The target is short-chain-enoyl-CoA hydratase, and the binder is a nanobody. Every structure and every effect on binding described here comes from computation, not experiment.

Target sequence: MEYNNLIVEKNEGICVIKINRPKSLNALNEEVLCELEWIFDDIKNDSSVKVVILTGEGKAFVAGADIVLMSKMTAGEGATFSAHGNRVFRKIELLNKPVIAAINGFAFGGGCELSMACDLRIASTKAKFGQPEVGLGIIPGHGGTQRLPRIIGVTKAKELIYTGDIIGAEEALSLGLLNKVVEPENLMDEAKTLASRIIKNSMIAVAYGKEVINRGMQVDMDTALSMESNFCGMCFSTKDQKEGMFAFVEKRKAHFIGE

Starting nanobody: EVQLVESGGGLVQPGGSLRLSCAASGFTFNRNDAIGWVRRAPGKGEELVARIALIIGDTSYADSVKGRFTISADISKNTAYLQMNSLRVEDTAVYYCAKGYYQYSDEVGGFDYWGQGTLVTVSS

A model of the two together, with the target as the first chain:
């Protein structure tokens, strides 16, 4: 599949997706959302891909949704655009493979929201984050009102959303938004190293872990723990569980196949 | 009713300095604005010489002015500035202040609002 707005590279279990609209700071439009939807559907069914790294070309990761596009929208069109982005970002969040955001620069509005739809976030020291939508008379429309408070706490999330303030990578790290901050030249190597550390484990167990964490946070503790026990039990029917435990008992290295 | 008003132009000798100002009238600058300085020299088209994206203060400059010109903005004063140092005869032009959205490329076509211009003449 050829993409107009994405550069996609698959190598040794890692799929790197680079958003490539640098003249608009990688601003989101309907075409970018459709292409993200397509690549993530493709990845879901591609057994050669174990972990995804999402990044941006140029100065920005993603600097929001396209303001000129939005300025022409009716309320119905705005709601439809928000709903489409929410479906695409939820598809990323629910993928049965880990997604690492390698945040190379500006992550504003929809860009901050896209980064929060990923499982893990590593950022360059040049990265900046914010939800500045209120300065345009709108709210974060691609999940920022929901994901930001869940990740960094309600009080700080409200402050950032109400003021539209922009924070740097070190402050984002201190708030729990980021796993790590690195120099720009090290960003992709660090993201690939993290991906490789994940890939050496049982990818079916990692997939179950992702699902149980994400769905468990949506229900009460008793329901969440019941779900955890059932998924844990399902691990015992996998080839990887047999390999992992037999390798340990036999004092050899495990060779996982993700089944 | 939305208007950008430039000031600070004039006559200066080569090697001299000028500071242009651009005040917003009928609106206030906000974080989503980018402010640019565009010049039109005799016999030449429009050139975007400097741009600042107010959301984080990101600046860019034409190669012809890098190291000599500095763009800045003070949102609290609703004003943008162009500090022009080491001026050359080639810098003689009418200088326009322009405003657009920060997302757009460093091209003249990305600006929505324009001032009337201020003349800068560099001659010995």
């Amino acid at each position: 599949m050829e993409y107009n707005n994405l550069i996609v590279e698959k190598n040794e279990g890692i799929c790197v997706i680079k958003i490539n609209r640098p003249k608009s700071l990688n601003a989101l439009n309907e075409e970018v959302l459709c292409e993200l939807e397509w690549i993530f559907d493709d990845i879901k069914n591609d057994s050669s891909v174990k972990v995804v790294i999402l990044t941006g070309e140029g100065k920005a990761f993603v600097a929001g949704a396209d303001i000129v596009l939005m300025s022409k929208m009716t309320a119905g069109e705005g709601a439809t655009f928000s709903a489409h982005g929410n479906r695409v970002f939820r598809k990323i969040e629910l993928l049965n493979k880990p997604v690492i955001a390698a945040i190379n620069g500006f992550a504003f509005g929809g860009g901050c929201e896209l980064s929060m739809a990923c499982d893990l976030r590593i950022a360059s020291t040049k990265a900046k984050f914010g939800q500045p939508e209120v300065g345009l008379g709108i709210i974060p429309g691609h999940g920022g009102t929901q994901r930001l408070p869940r990740i960094i706490g309600v009080t700080k999330a409200k402050e950032l959303i109400y003021t539209g303030d922009i924070i740097g990578a070190e402050e984002a790290l201190s708030l729990g938004l980021l796993n790590k901050v690195v120099e720009p030249e090290n960003l992709m190597d660090e993201a690939k190293t993290l991906a490789s550390r994940i890939i050496k484990n049982s990818m079916i167990a990692v997939a179950y872990g992702k699902e149980v964490i994400n769905r468990g946070m949506q229900v009460d503790m008793d329901t969440a723990l019941s779900m955890e026990s059932n998924f844990c039990g399902m691990c015992f029917s996998t080839k990887d569980q047999k390999e992992g435990m037999f390798a340990f008992v036999e004092k050899r290295k495990a060779h996982f196949i993700g089944e | 009713e939305v208007q950008l008003v430039e000031s600070g132009g004039g006559l200066v000798q080569p090697g001299g300095s000028l500071r242009l100002s651009c005040a917003a009238s009928g609106f206030t600058f906000n974080r989503n604005d980018a402010i640019g300085w565009v010049r039109r020299a005799p016999g030449k088209g429009e050139e975007l010489v400097a741009r600042i994206a107010l959301i984080i203060g990101d600046t860019s400059y034409a190669d012809s002015v890098k190291g000599r010109f500095t763009i800045s903005a003070d949102i609290s004063k609703n004003t943008a500035y162009l500090q022009m140092n080491s001026l050359r005869v080639e810098d003689t032009a009418v200088y326009y202040c322009a405003k657009g959205y920060y997302q757009y490329s460093d091209e003249v076509g990305g600006f929505d609002y324009w001032g009337q211009g201020t003349l800068v003449t560099v001659s010995s």

Residues are numbered sequentially along each chain, not by an antibody scheme. In the starting design, the binder's CDR1 sets Arg31 against the target's Gly164 and Asn32 against Leu136. In CDR2, Ile55 and Ile56 cover a hydrophobic target patch of Phe106, Phe108, Pro132 and Ile166, while Asp58 pairs with the target's Lys59. CDR3 lays Tyr101 through Tyr104 along the target stretch from Ala63 to Val68.

What happens if the binder takes two edits, asparagine 30 to tyrosine and glutamine 103 to serine? Asn30 only grazes the target's Gly135, while Gln103 rests against Ala27 and Ile67 and hydrogen-bonds to the backbone of Ala63, Ala65 and Ile67. Predicted binding is far weaker than for the starting design, which remains the current lead. The variant cannot be placed reliably on the target. Serine is probably too short to make glutamine's bonds, though this round cannot separate the edits.

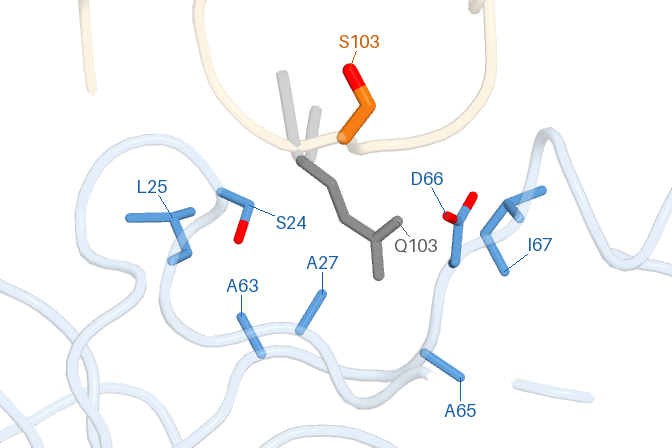
Glutamine 103 to serine, with the old side chain gray, the new one orange and target residues, including Ala63, Ala65 and Ile67, blue. The close-ups each come from a single predicted structure, whose polar contacts are dashed; the discussion ignores those that don't recur across predictions.

How does isoleucine 56 to tyrosine fare, where the isoleucine touches the target's Phe106, Phe108 and Ile166? Predicted binding is about the same, and the edit is not kept. Tyrosine holds both phenylalanines but loses Ile166, so the ring may simply trade one kind of packing for another.

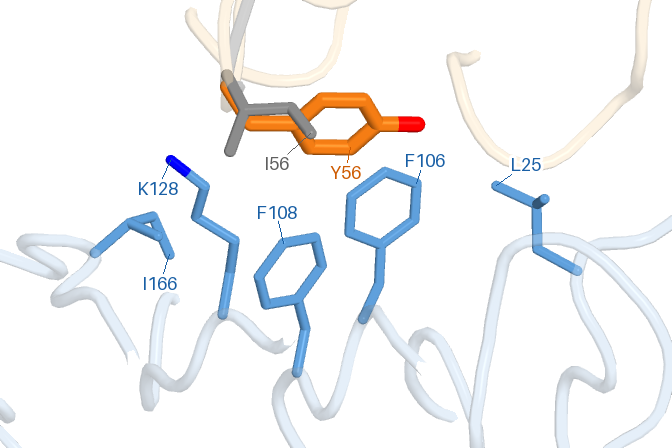
Isoleucine 56 to tyrosine, beside the target's Phe106, Phe108 and Ile166.

What about asparagine 30 to arginine, replacing a residue that just brushes the target's Gly135? The result is neither a better nor a poorer predicted binder, so the current lead stands. Arginine finds no lasting partner, which suggests that this position contributes little.

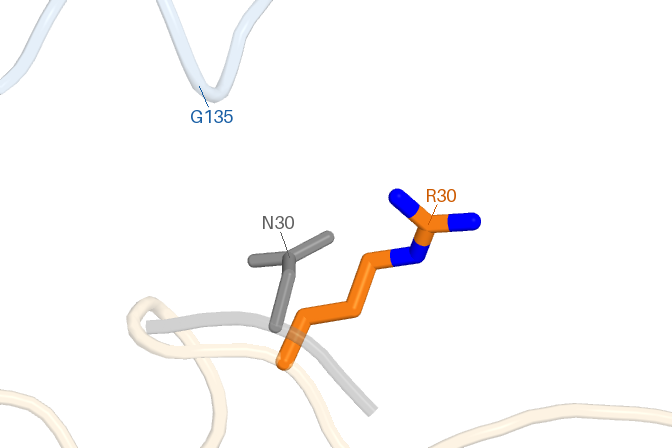
Asparagine 30 to arginine, near the target's Gly135.

The binder's Tyr102 lies against the target's Leu25 and Phe108 and hydrogen-bonds to the backbone of Ala63. What does tyrosine 102 to isoleucine do? It is predicted to diminish binding, and tyrosine stays. No dependable bound structure emerges, but isoleucine has neither ring nor hydroxyl, so hydrophobic character alone is probably not enough.

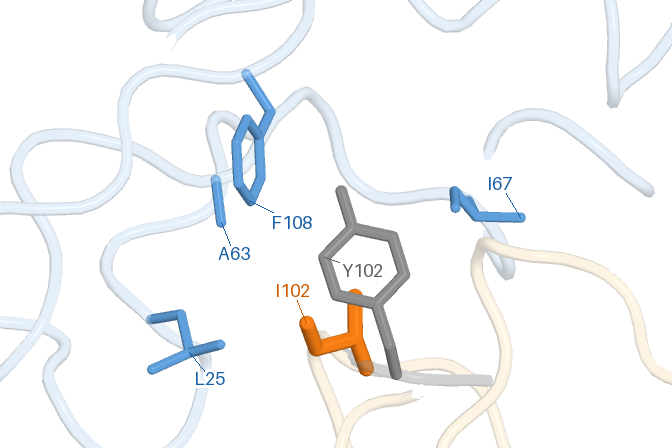
Tyrosine 102 to isoleucine, with the target's Leu25, Ala63 and Phe108.

And tyrosine 102 to glycine, starting from those same contacts with the target's Leu25, Phe108 and Ala63? This is a far poorer predicted binder and is set aside. Its position on the target is uncertain. Glycine removes the whole side chain and may also loosen the loop, which could explain why it costs more than isoleucine.

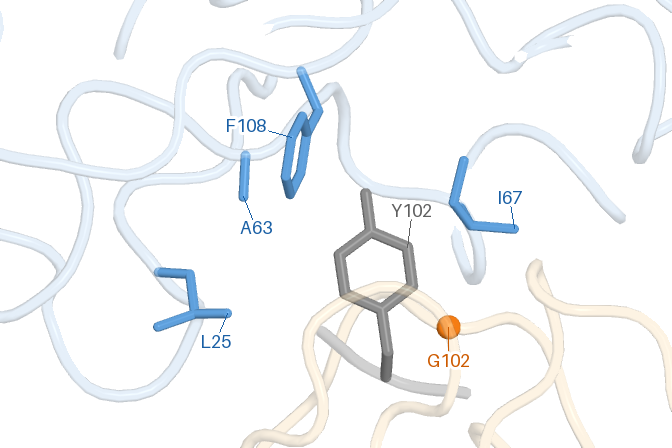
Tyrosine 102 to glycine, with the target's Leu25, Ala63, Ile67 and Phe108.

In CDR1, Arg31 hydrogen-bonds to the backbone of the target's Gly164. What follows from arginine 31 to leucine? Predicted binding hardly moves, and the current lead is unchanged. Leucine only skims the target's Gly164 and Ile166. Elsewhere, the binder's Asn32 gains a hydrogen bond to the backbone of Pro132, while its Ile56 loses contact with Ile166 and its Asp58 with Phe106. These shifts may roughly cancel.

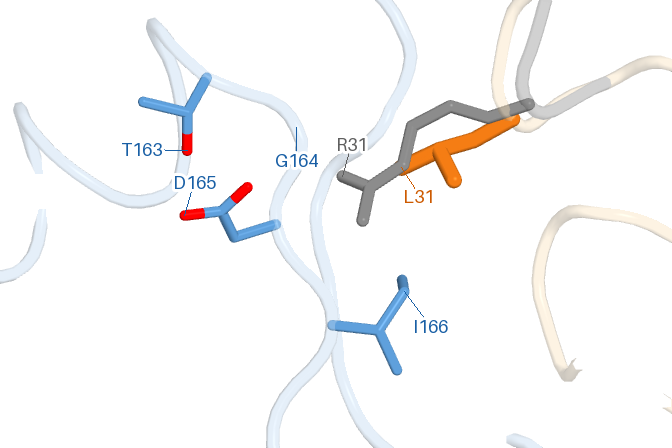
Arginine 31 to leucine, near the target's Gly164 and Ile166.

What if that same bond to the target's Gly164 meets a small polar replacement, arginine 31 to serine? Predicted binding stays level, and the edit is not carried forward. Serine makes no persistent contact, so arginine's bond seems to be worth little, perhaps because water can take its place.

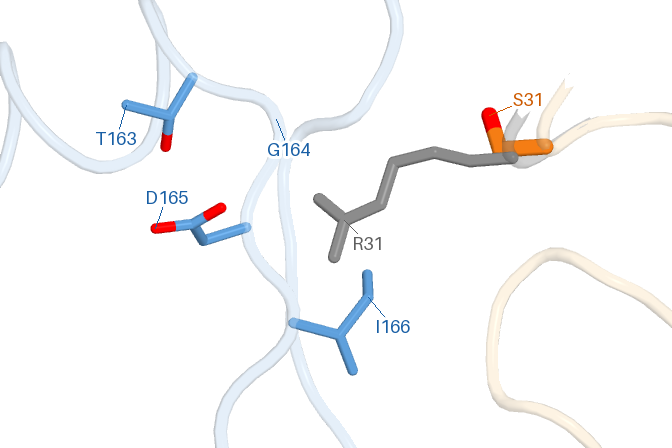
Arginine 31 to serine, alongside target residues Thr163 to Ile166.

The binder's Ile56 sits on the target's Phe106, Phe108 and Ile166. What comes of isoleucine 56 to valine? The edit is predicted to boost binding, and this variant becomes the current lead. Valine keeps those partners and adds the target's Lys128. Being a carbon shorter, it may let the loop settle more closely, without giving up Ile166 as tyrosine does.

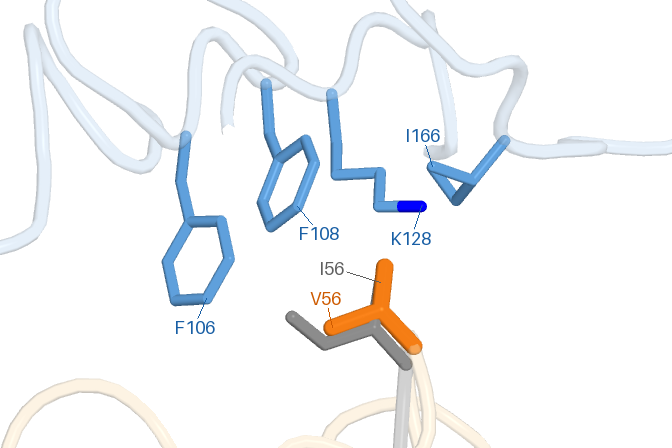
Isoleucine 56 to valine, among the target's Phe106, Phe108, Lys128 and Ile166.

In the current lead, Tyr102 contacts the target's Leu25, Ala63 and Phe108 and still bonds to the Ala63 backbone. How does tyrosine 102 to arginine compare? Predicted binding is much weaker, so tyrosine is retained. There is no trustworthy complex to inspect, but a flexible, charged side chain probably suits these hydrophobic neighbors poorly.

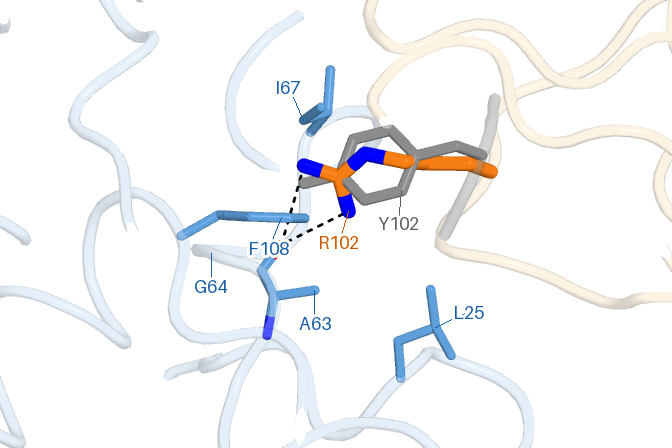
Tyrosine 102 to arginine, with the target's Leu25, Ala63 and Phe108.

What happens when valine 56 to tyrosine comes with aspartate 58 to tryptophan? Val56 touches the target's Phe106, Phe108, Lys128 and Ile166, while Asp58 leans on Phe106 and forms a salt bridge with Lys59. The pair is predicted to diminish binding sharply and is dropped. How this variant would sit is unclear. Since tyrosine 56 alone is tolerated in an earlier round, the lost salt bridge or crowding between two large rings may add to the cost of giving up valine.

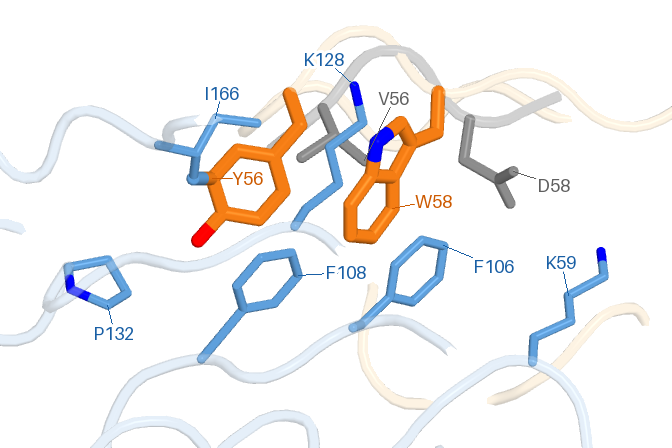
Valine 56 to tyrosine and aspartate 58 to tryptophan, by the target's Lys59, Phe106 and Phe108.

Where does arginine 31 to threonine leave things, with arginine still bonded to the target's Gly164 backbone? Predicted binding is essentially unchanged, and arginine remains. Threonine has no stable target contact, although the binder's Tyr102 now reaches Ile67 and its Tyr104 hydrogen-bonds to the target's Arg21. As with leucine and serine, the position appears tolerant.

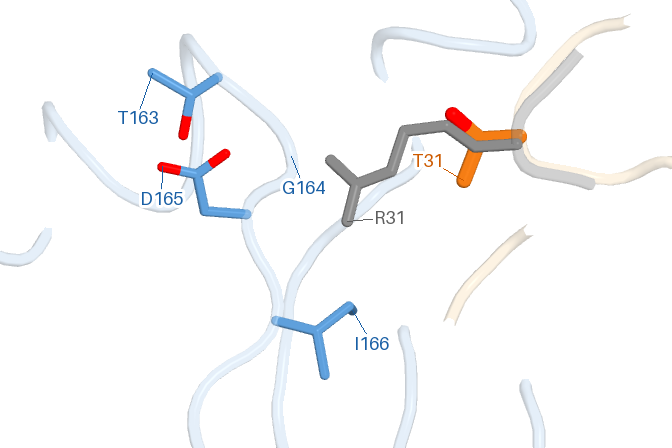
Arginine 31 to threonine, alongside target residues Thr163 to Ile166.

The binder's Gln103 nestles against the target's Ala27 and Ile67 and bonds to the backbone of Ala63, Ala65 and Ile67. What does glutamine 103 to tryptophan give? It gives a far poorer predicted binder, and the current lead holds. No reliable arrangement is found. Glutamine's slim amide can both donate and accept hydrogen bonds, and a bulky indole probably cannot fit the site or reproduce that network.

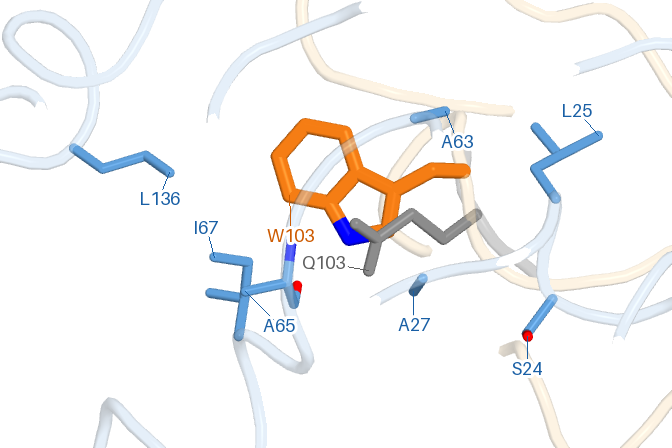
Glutamine 103 to tryptophan, with the target's Ala27, Ala63, Ala65 and Ile67.

What of alanine 53 to isoleucine, at a CDR2 position with no consistent target contact? Predicted binding is stronger, and the edit joins Val56 in the current lead. Isoleucine lightly touches the target's Leu25 and Phe106, while the binder's Tyr102 gains Ile67 and its Ile55 loses Phe108. Such small changes do not clearly explain the gain, though the larger side chain may fill a gap or brace the loop.

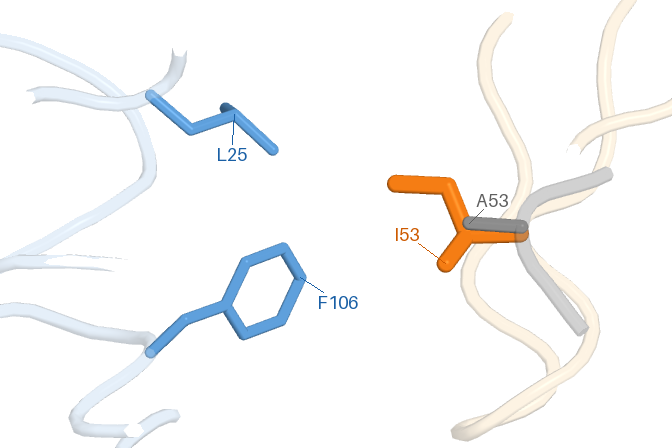
Alanine 53 to isoleucine, near the target's Leu25 and Phe106.

How do asparagine 32 to phenylalanine and glutamate 107 to tyrosine work together? Asn32 rests on the target's Leu136, and Glu107, in CDR3, lies against the target's Lys23 and forms a salt bridge with it. The pair makes a better predicted binder, which becomes the current lead. Phe32 spreads over the target's Pro132, Gly135 and Leu136, and Tyr107 stays against Lys23 without the charge pairing. The binder's Ser60 gains a hydrogen bond to Lys59, and its Tyr102 loses Leu25. Broader nonpolar contact is a plausible reason, but neither edit can be credited alone.

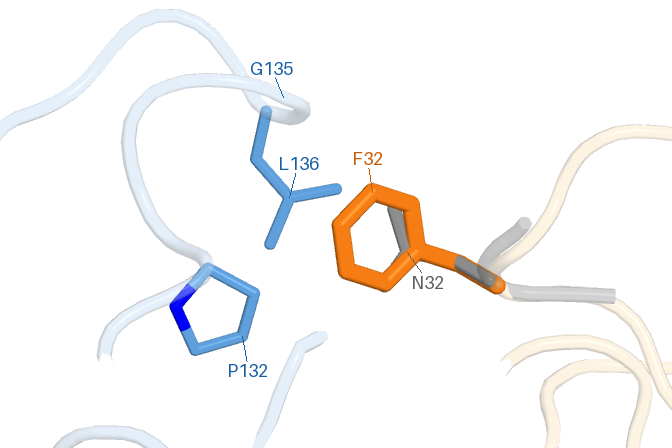
Asparagine 32 to phenylalanine, with the target's Pro132, Gly135 and Leu136.

This design, carrying Phe32, Ile53, Val56 and Tyr107, is the best of the series, and its predicted binding is far stronger than that of the start.

Final nanobody: EVQLVESGGGLVQPGGSLRLSCAASGFTFNRFDAIGWVRRAPGKGEELVARIILIVGDTSYADSVKGRFTISADISKNTAYLQMNSLRVEDTAVYYCAKGYYQYSDYVGGFDYWGQGTLVTVSS

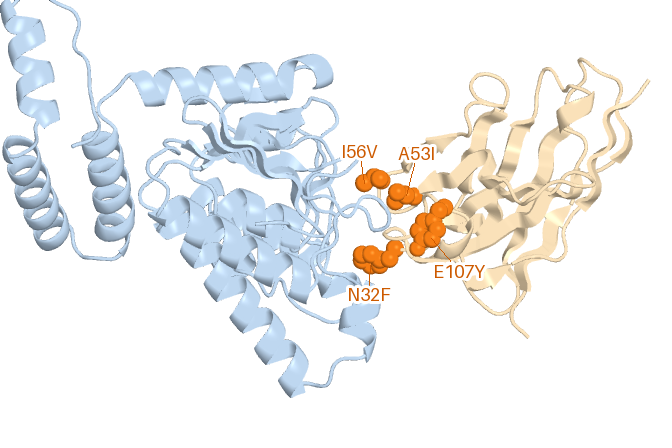
The whole final complex, with the target pale blue, the binder pale orange and the side chains that differ from the start as orange spheres.

What, then, does this target want from a binder? The predictions favor a CDR3 that bonds to the target backbone between Ala63 and Ile67, using glutamine's amide at 103 and tyrosine at 102, which also meets the target's Phe108. The flanking Tyr101 and Tyr104 cover the target's Val68, though neither is varied here. In CDR2, the predictions favor branched aliphatic side chains near the target's Phe106, namely valine at 56 and isoleucine at 53. They also favor aromatic residues at 32 and 107 as a pair, facing the target's Leu136 region and Lys23.

Binder positions 30 and 31 accept the single edits tried without benefit. What the predictions disfavor is replacing Tyr102 with a tiny, aliphatic or positively charged residue, giving up Gln103, or putting large rings at 56 and 58 together.